Designing a minibinder against a Paenibacillus N-acetyltransferase

A tyrosine on a strand of this Paenibacillus N-acetyltransferase sits where a strand, a loop and the helix of a 63-residue minibinder all meet the target. Every structure and effect described here is computed rather than measured, so real binding may differ.

Target sequence: MIRKRIPAKDDRILVRLTEKELLPYTRMTVPEANVNLSEMKKRFKLGETFVVDEGSSAAGFVSVQVSDDSLFVDMLAVDSRFQGRGLGTSLMEHAERYGRKLKCRASRLYVDSVNEKAISFYLSKGYTIKSYVPQLRIHLMEKGL

Starting binder: MKKDYKESIFLAGNLIYLDEDNNIYVKTPDGELVEVDEENFDEEFVEFIYDLFRKLLEQEEEE

Here is the predicted structure of the unmutated complex.
């Protein structure tokens, strides 16, 4: 179910998922915000990206980076057609196992404070709010690994 | 915004830009353009953002 990203197979699908599931939040502030394949490939190369399939194609992904002893969850997106089936949970659990394998002591992420659904999801996975960046209205959330 | 930039990234609903002089700016939800520095932001956040862009630029040099 969960597997590593395969660039040639996945990247266009992951860009579409990013456009559909993540970018709308950015467009609330910057309506002209866009994302392209080249930019996303650079971002994926900063760490590891894990994918969950439904049928023959990616239904969601999580992208993470490791710095020092922290896992940073950069992006998590699940196709809205497949939400509510535990796919986000499975992706996060895989990412956290990856972080523990690399000796990470904590998992961290930023989330838009208006994204109540995402905040509730991360709270249910054991994350807590550690700080707030008021200028951007984002929370830093953290979970001990 | 008319300022040229080398790179941009989105983070948790925000768009963050790296300009040609390697200064970093964010467009806030209120529509202001604010520099990412220790005057405006917590040191940990500033270090995180600069490190992220540094890594992105290093990838371009390896092509």
């Amino acid at each position: 179910m969960i597997r590593k990203r395969i660039p040639a197979k996945d990247d266009r699908i992951l860009v579409r998922l990013t456009e559909k599931e993540l970018l709308p939040y950015t467009r609330m502030t910057v309506p002209e915000a866009n994302v392209n394949l080249s930019e996303m490939k650079k971002r994926f190369k900063l760490g590891e990206t894990f994918v969950v399939d439904e049928g023959s194609s990616a239904a969601g992904f999580v992208s993470v980076q490791v710095s020092d002893d922290s896992l940073f969850v950069d992006m998590l997106a699940v196709d809205s057609r497949f939400q509510g089936r535990g796919l986000g949970t499975s992706l996060m659990e895989h990412a956290e196992r990856y972080g523990r394998k690399l000796k990470c002591r904590a998992s961290r992420l930023y989330v838009d404070s208006v994204n109540e659904k995402a905040i509730s999801f991360y709270l249910s996975k054991g994350y807590t709010i550690k700080s707030y960046v008021p200028q951007l209205r984002i929370h830093l959330m953290e979970k001990g690994l | 915004m008319k300022k040229d930039y080398k790179e941009s990234i989105f983070l948790a609903g925000n768009l963050i830009y790296l300009d040609e002089d390697n200064n970093i700016y964010v467009k806030t939800p209120d529509g202001e353009l604010v520099e990412v520095d220790e005057e405006n932001f917590d040191e940990e956040f500033v270090e995180f953002i600069y490190d992220l862009f540094r890594k992105l630029l290093e990838q371009e040099e390896e092509e």

That tyrosine, Y110, is touched by binder residues L11, A12, F45 and F48. Binder F10 rests against target T18, L22 and M75, while binder N14, V26, P29 and F41 gather around target L136. Binder E7 and the end of the helix meet target K42. Each mutant is made from, and compared with, the best design so far, initially the starting binder.

A12W+F41E underperforms in silico. In the loop after the binder's first strand, tryptophan keeps alanine's contacts with target Y110 and I138 but trades V111 for F72. In the loop before the helix, glutamate hydrogen bonds to the backbone of target Q135 but gives up L136. A charge may be a poor substitute for a ring on this largely nonpolar patch.

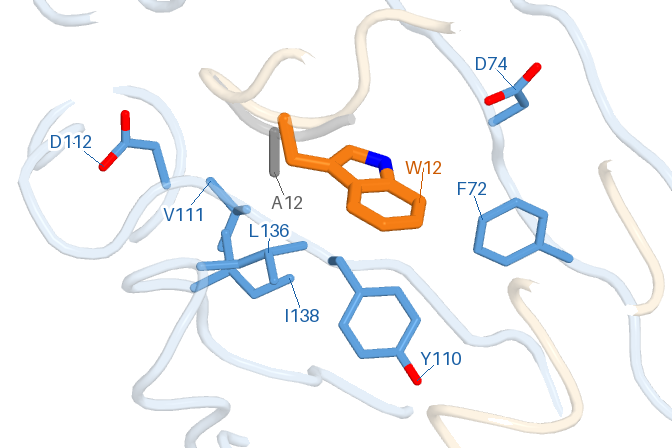
A12W near target F72, Y110, V111 and I138, with the old side chain gray, the new one orange and target residues blue. Dashes in these pictures mark polar contacts in a single prediction; a bond that most other predictions lack is treated as absent in the text.

With A12G+F41L, predicted binding is reduced. Glycine makes a backbone hydrogen bond to target T26 but loses the packing against Y110, V111 and I138. Leucine retains target Q135 without reaching V133 or L136. Both mutations remove hydrophobic contact, and either could be responsible.

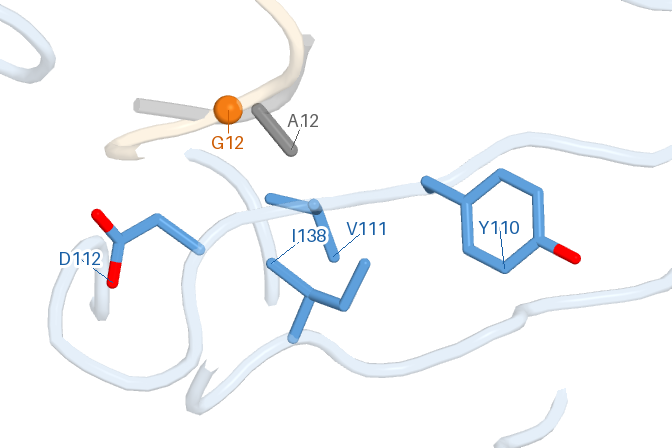
A12G beside target Y110, V111, D112 and I138.

F10Y+F48Y leaves predicted binding essentially unchanged. On the binder's first strand, Y10 keeps the backbone hydrogen bond to target R43, but its ring moves from T18, L22 and M75 to T26 and A33. On the helix, Y48 lies against target F72 and Y110 as phenylalanine does. Neither mutation is kept.

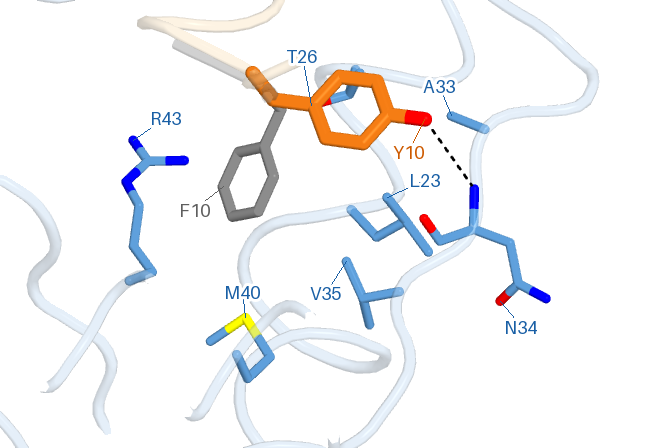
F10Y among target T26, A33, V35, M40 and R43.

The predicted effect of F10S+G13L is negative. Serine hydrogen bonds to target R43 but cannot replace the ring against T18, L22 and M75. Leucine finds no lasting partner where the loop glycine lightly brushes the target. The binder also shifts, and its L11 and A12 lose target Y110.

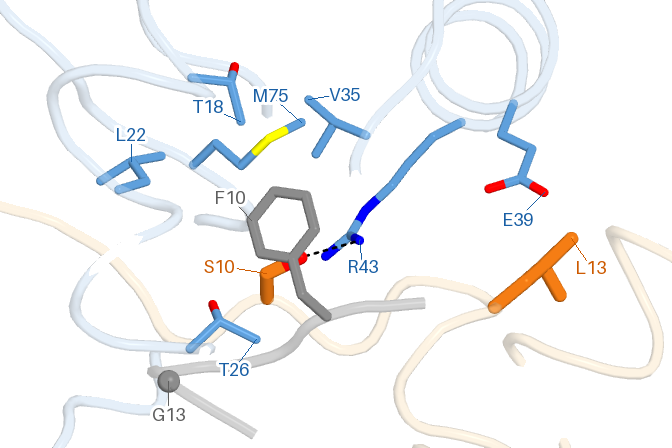
F10S+G13L with target T18, L22, T26, R43 and M75.

F45V+F48I scores far below the best design so far. On the binder's helix, V45 keeps target V133 but loses Y110 and L136, while I48 keeps target Y110 but loses F72. The smaller side chains probably cover this surface less well, and beta-branched residues are also generally less suited to helices.

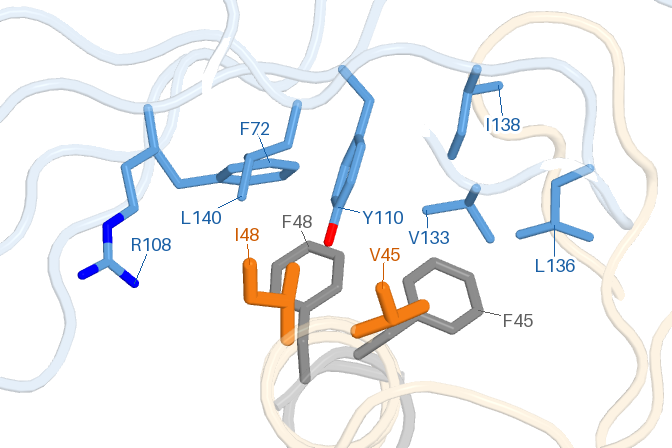
F45V+F48I facing target F72, Y110, V133 and L136.

I9L+F45H reduces predicted binding. Binder position 9, on the first strand, only grazes target R43 with either side chain. Histidine hydrogen bonds to target Y110 and stays against it and V133, but exchanges L136 for L140. Binder F10 also slips from target L22 to M40. The new polar bond may not make up for the altered packing.

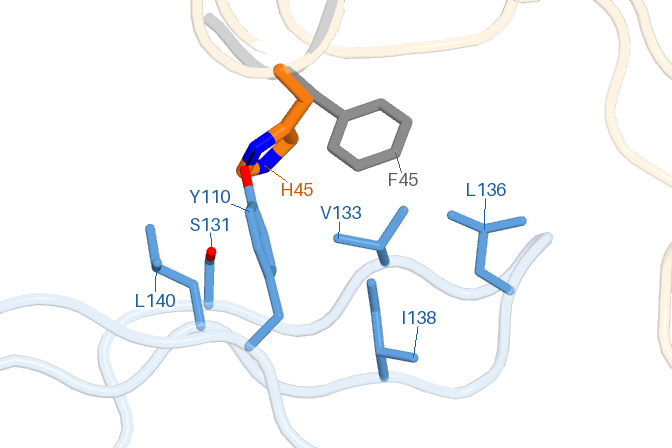
F45H near target Y110, V133, L136 and L140.

N14K+L52M outperforms the starting binder in silico. On the second strand, lysine replaces asparagine's hydrogen bond to the backbone of target L136 with a salt bridge to D112, and lies against I138 as well as L136. A long nonpolar stem with a positive tip seems to suit this mixed patch. Helix position 52 only skims target L46 and Q65 before and after, so lysine is the likelier contributor, though it is not tested alone. Both mutations are carried forward.

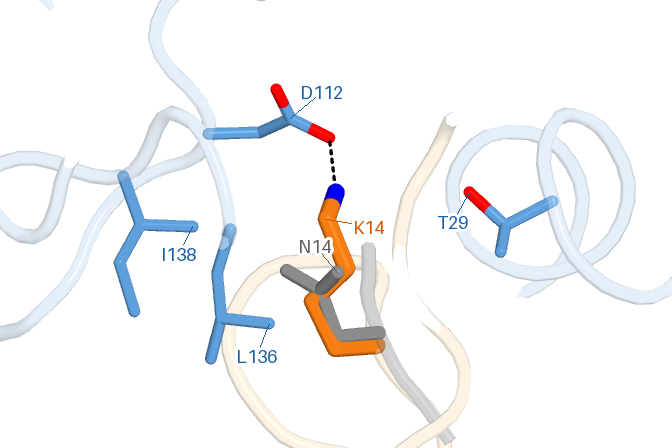
N14K beside target T29, D112, L136 and I138.

For E7D+V26M, the predicted effect is strongly negative. The shorter aspartate on the binder's first strand loses the salt bridge to target K42. On the third strand, methionine touches target L136 as valine does, but binder F41 loses its own contact there, perhaps crowded out by the longer side chain.

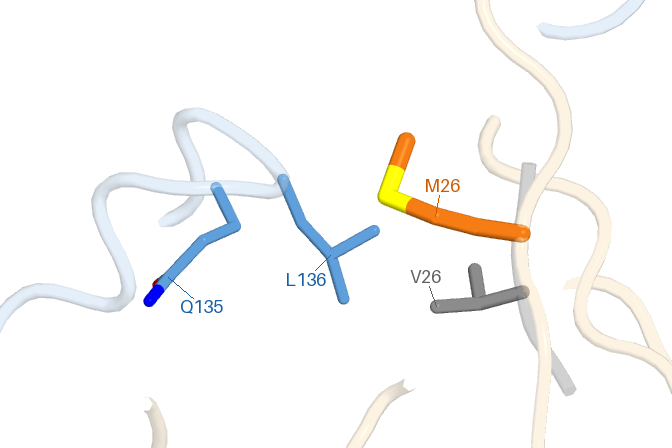
V26M next to target Q135 and L136.

D4N+E7F scores about level with the best design so far and is not kept. Binder loop position 4 has no stable target partner in either form. Phenylalanine gives up the salt bridge to target K42 for a glancing contact, which suggests that this bridge is dispensable.

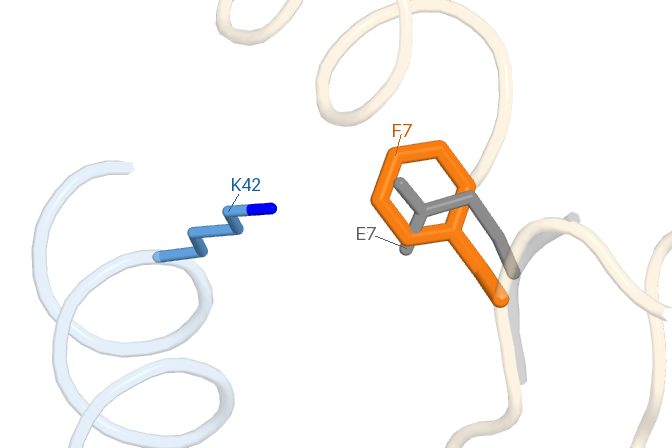
E7F next to target K42.

With F48H+D51R, predicted binding is improved. Histidine preserves a flat ring against target F72 and Y110. About one helical turn along, arginine lies against target S67 and hydrogen bonds to it, where aspartate hardly reaches. Binder M52 also gains contact with target R43. Arginine's length plausibly helps, but the two mutations are not separated, and both join the best design so far.

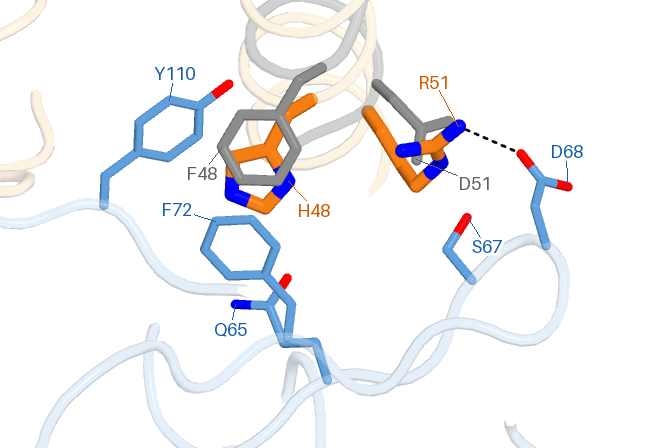
F48H+D51R facing target S67, D68, F72 and Y110.

H48A+L56Q underperforms by a wide margin in silico. Alanine loses target F72 and scarcely meets Y110. Farther down the helix, glutamine only brushes target K42, whereas leucine rests against K42 and L46. Binder Q59 also loses its hydrogen bond to the target K42 backbone, so the helix appears loosened at separate points.

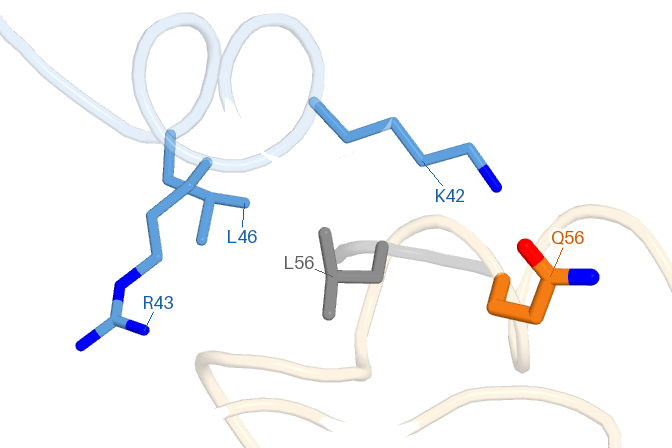
L56Q near target K42, R43 and L46.

D42W+R51Y scores below the best design so far. In the loop before the helix, tryptophan, like aspartate, makes only marginal contact around target V133. Tyrosine loses arginine's hydrogen bond and packing with target S67, and binder L11 comes off target Y110. The added aromatic surface apparently finds little to cover.

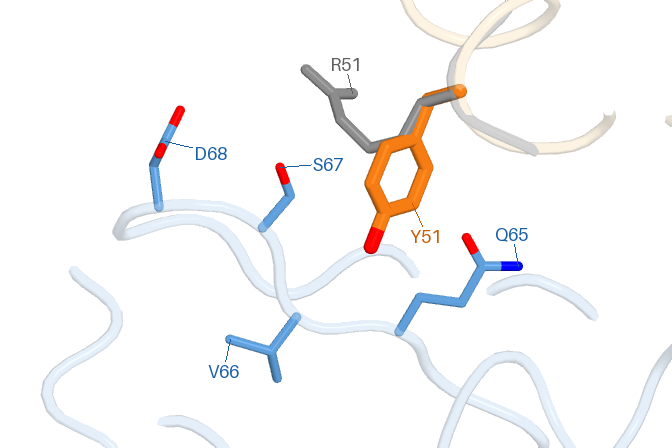
R51Y alongside target Q65, V66, S67 and D68.

F10Y+G13Y greatly reduces predicted binding. Binder Y10 keeps its backbone bond to target R43 but leaves the pocket of T18, L22, V35, M40 and M75. Binder Y13 hydrogen bonds to the backbone of target D74, while binder L11 and A12 lose target Y110. Since F10Y is tolerated in an earlier pairing, bulk at position 13 is the stronger suspect.

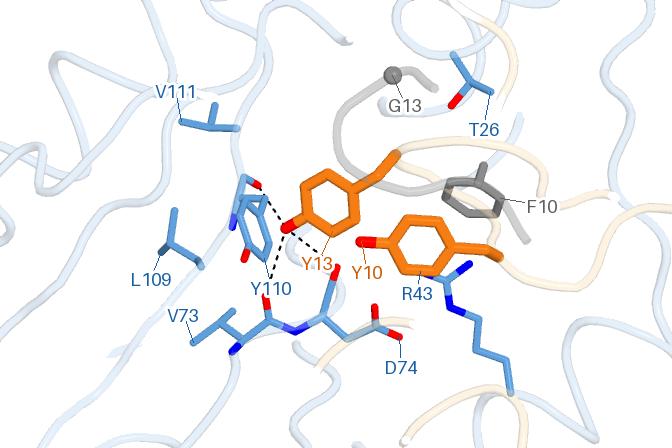
F10Y+G13Y with target T26, R43, D74 and Y110.

The predicted effect of F45L+K55R is neutral. Leucine stays against target Y110 and exchanges L136 for V133, so an aromatic ring may not be essential here. Also on the helix, arginine hydrogen bonds to the backbone of target V66, which lysine only grazes. A gain at one position could mask a loss at the other, and neither mutation is kept.

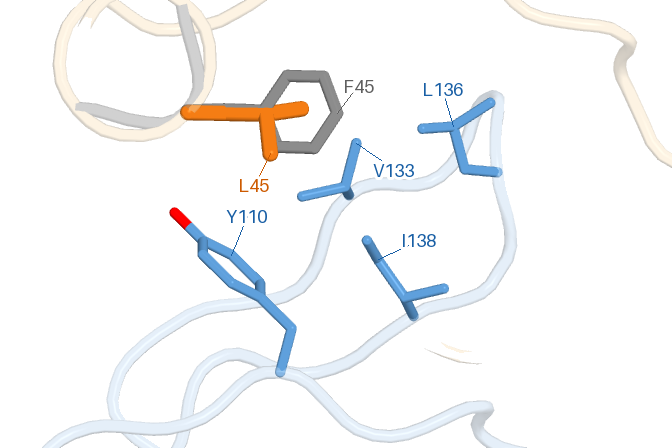
F45L near target Y110, V133, L136 and I138.

D30E+F41L scores far below the best design so far. Glutamate keeps the charge of the binder's loop aspartate but loses its salt bridge to target R137, suggesting that geometry matters. Leucine abandons target V133 and L136 and hardly meets Q135, echoing the earlier F41L mutant.

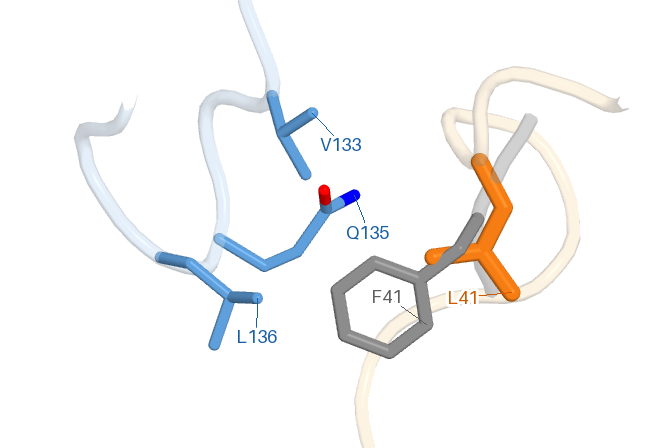
F41L beside target V133, Q135 and L136.

For L11W+A12Y, predicted binding is sharply reduced. Tryptophan adds target I138 to leucine's contact with Y110. Tyrosine keeps target Y110 and hydrogen bonds to the backbones of D74 and Y110, but loses V111 and I138. Meanwhile binder F10 leaves target T18, L22 and M75, so the larger residues seem to fit only by displacing the first strand.

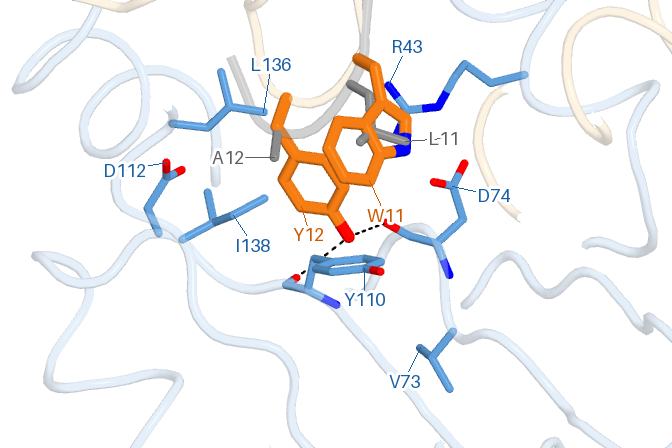
L11W+A12Y near target D74, Y110 and I138, with the old binder laid onto the new pose.

E7D+A12K has a large negative predicted effect. Aspartate again loses target K42, although E7F suggests that this loss alone need not be costly. Lysine keeps target Y110 but loses V111 and I138, and binder K14 also comes off target I138. A long, charged side chain probably fits poorly in alanine's niche.

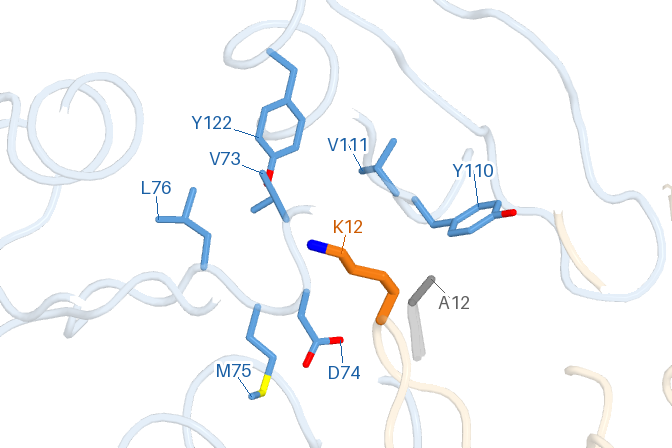
A12K among target D74, M75, Y110 and V111.

G13Y+L56M underperforms heavily in silico. Tyrosine, like glycine, makes only faint contact with target T26, and methionine keeps target L46 but loses K42. Binder F10 also loses target L22 and M75. As with the other replacements of G13, the loop may lack the room or backbone freedom to take a large side chain.

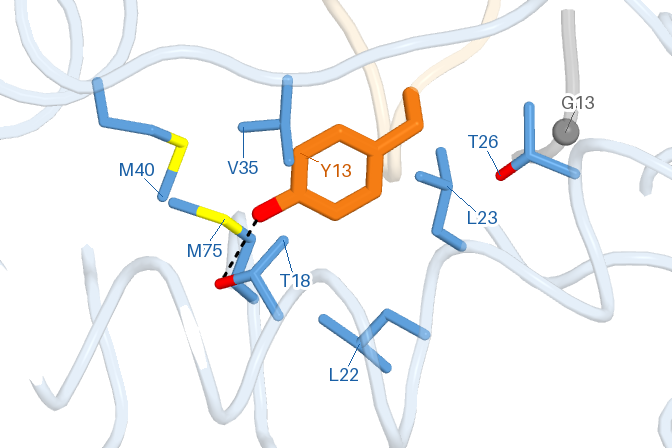
G13Y near target L22, T26 and M75, with the old binder laid onto the new pose.

The best design overall carries N14K+F48H+D51R+L52M. It scores far above the starting binder in silico, and its interface is predicted with confidence.

Final binder: MKKDYKESIFLAGKLIYLDEDNNIYVKTPDGELVEVDEENFDEEFVEHIYRMFRKLLEQEEEE

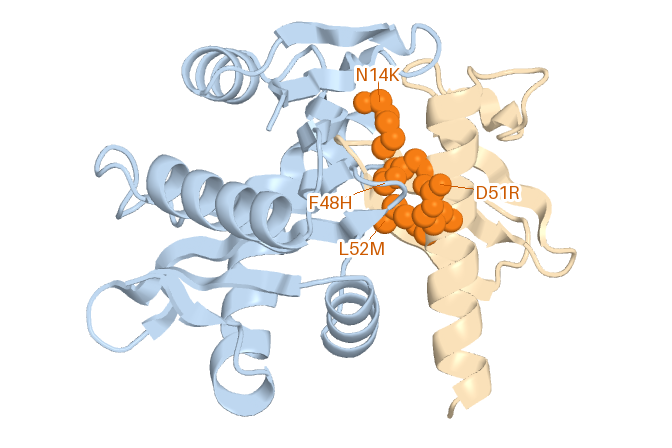
The final complex, with the target pale blue, the binder pale orange and side chains that differ from the start as orange spheres.

Because the mutations come in pairs, the preferences of single positions are inferences. The predictions favor a binder that places F10 in the pocket around target L22 and M75, followed by L11 and a compact A12 and G13 loop, with the leucine and alanine against target Y110. They favor phenylalanine at binder position 41 over target V133 and L136, a sizeable hydrophobic residue such as phenylalanine or leucine at 45, a ring at 48 against target F72 and Y110, and leucine at 56 against target K42 and L46. Around this core, they favor charged side chains of suitable reach: binder K14 to target D112, binder R51 to target S67 and possibly binder D30 to target R137.

The predictions disfavor bulk at binder positions 12 and 13, removing the methyl group at 12, and losing the ring at 10, 41 or 48. Aspartate at 7 is also suspect, although the contacts do not explain why it would fare worse than phenylalanine. New hydrogen bonds generally do not improve predicted binding when they come at the cost of the hydrophobic packing.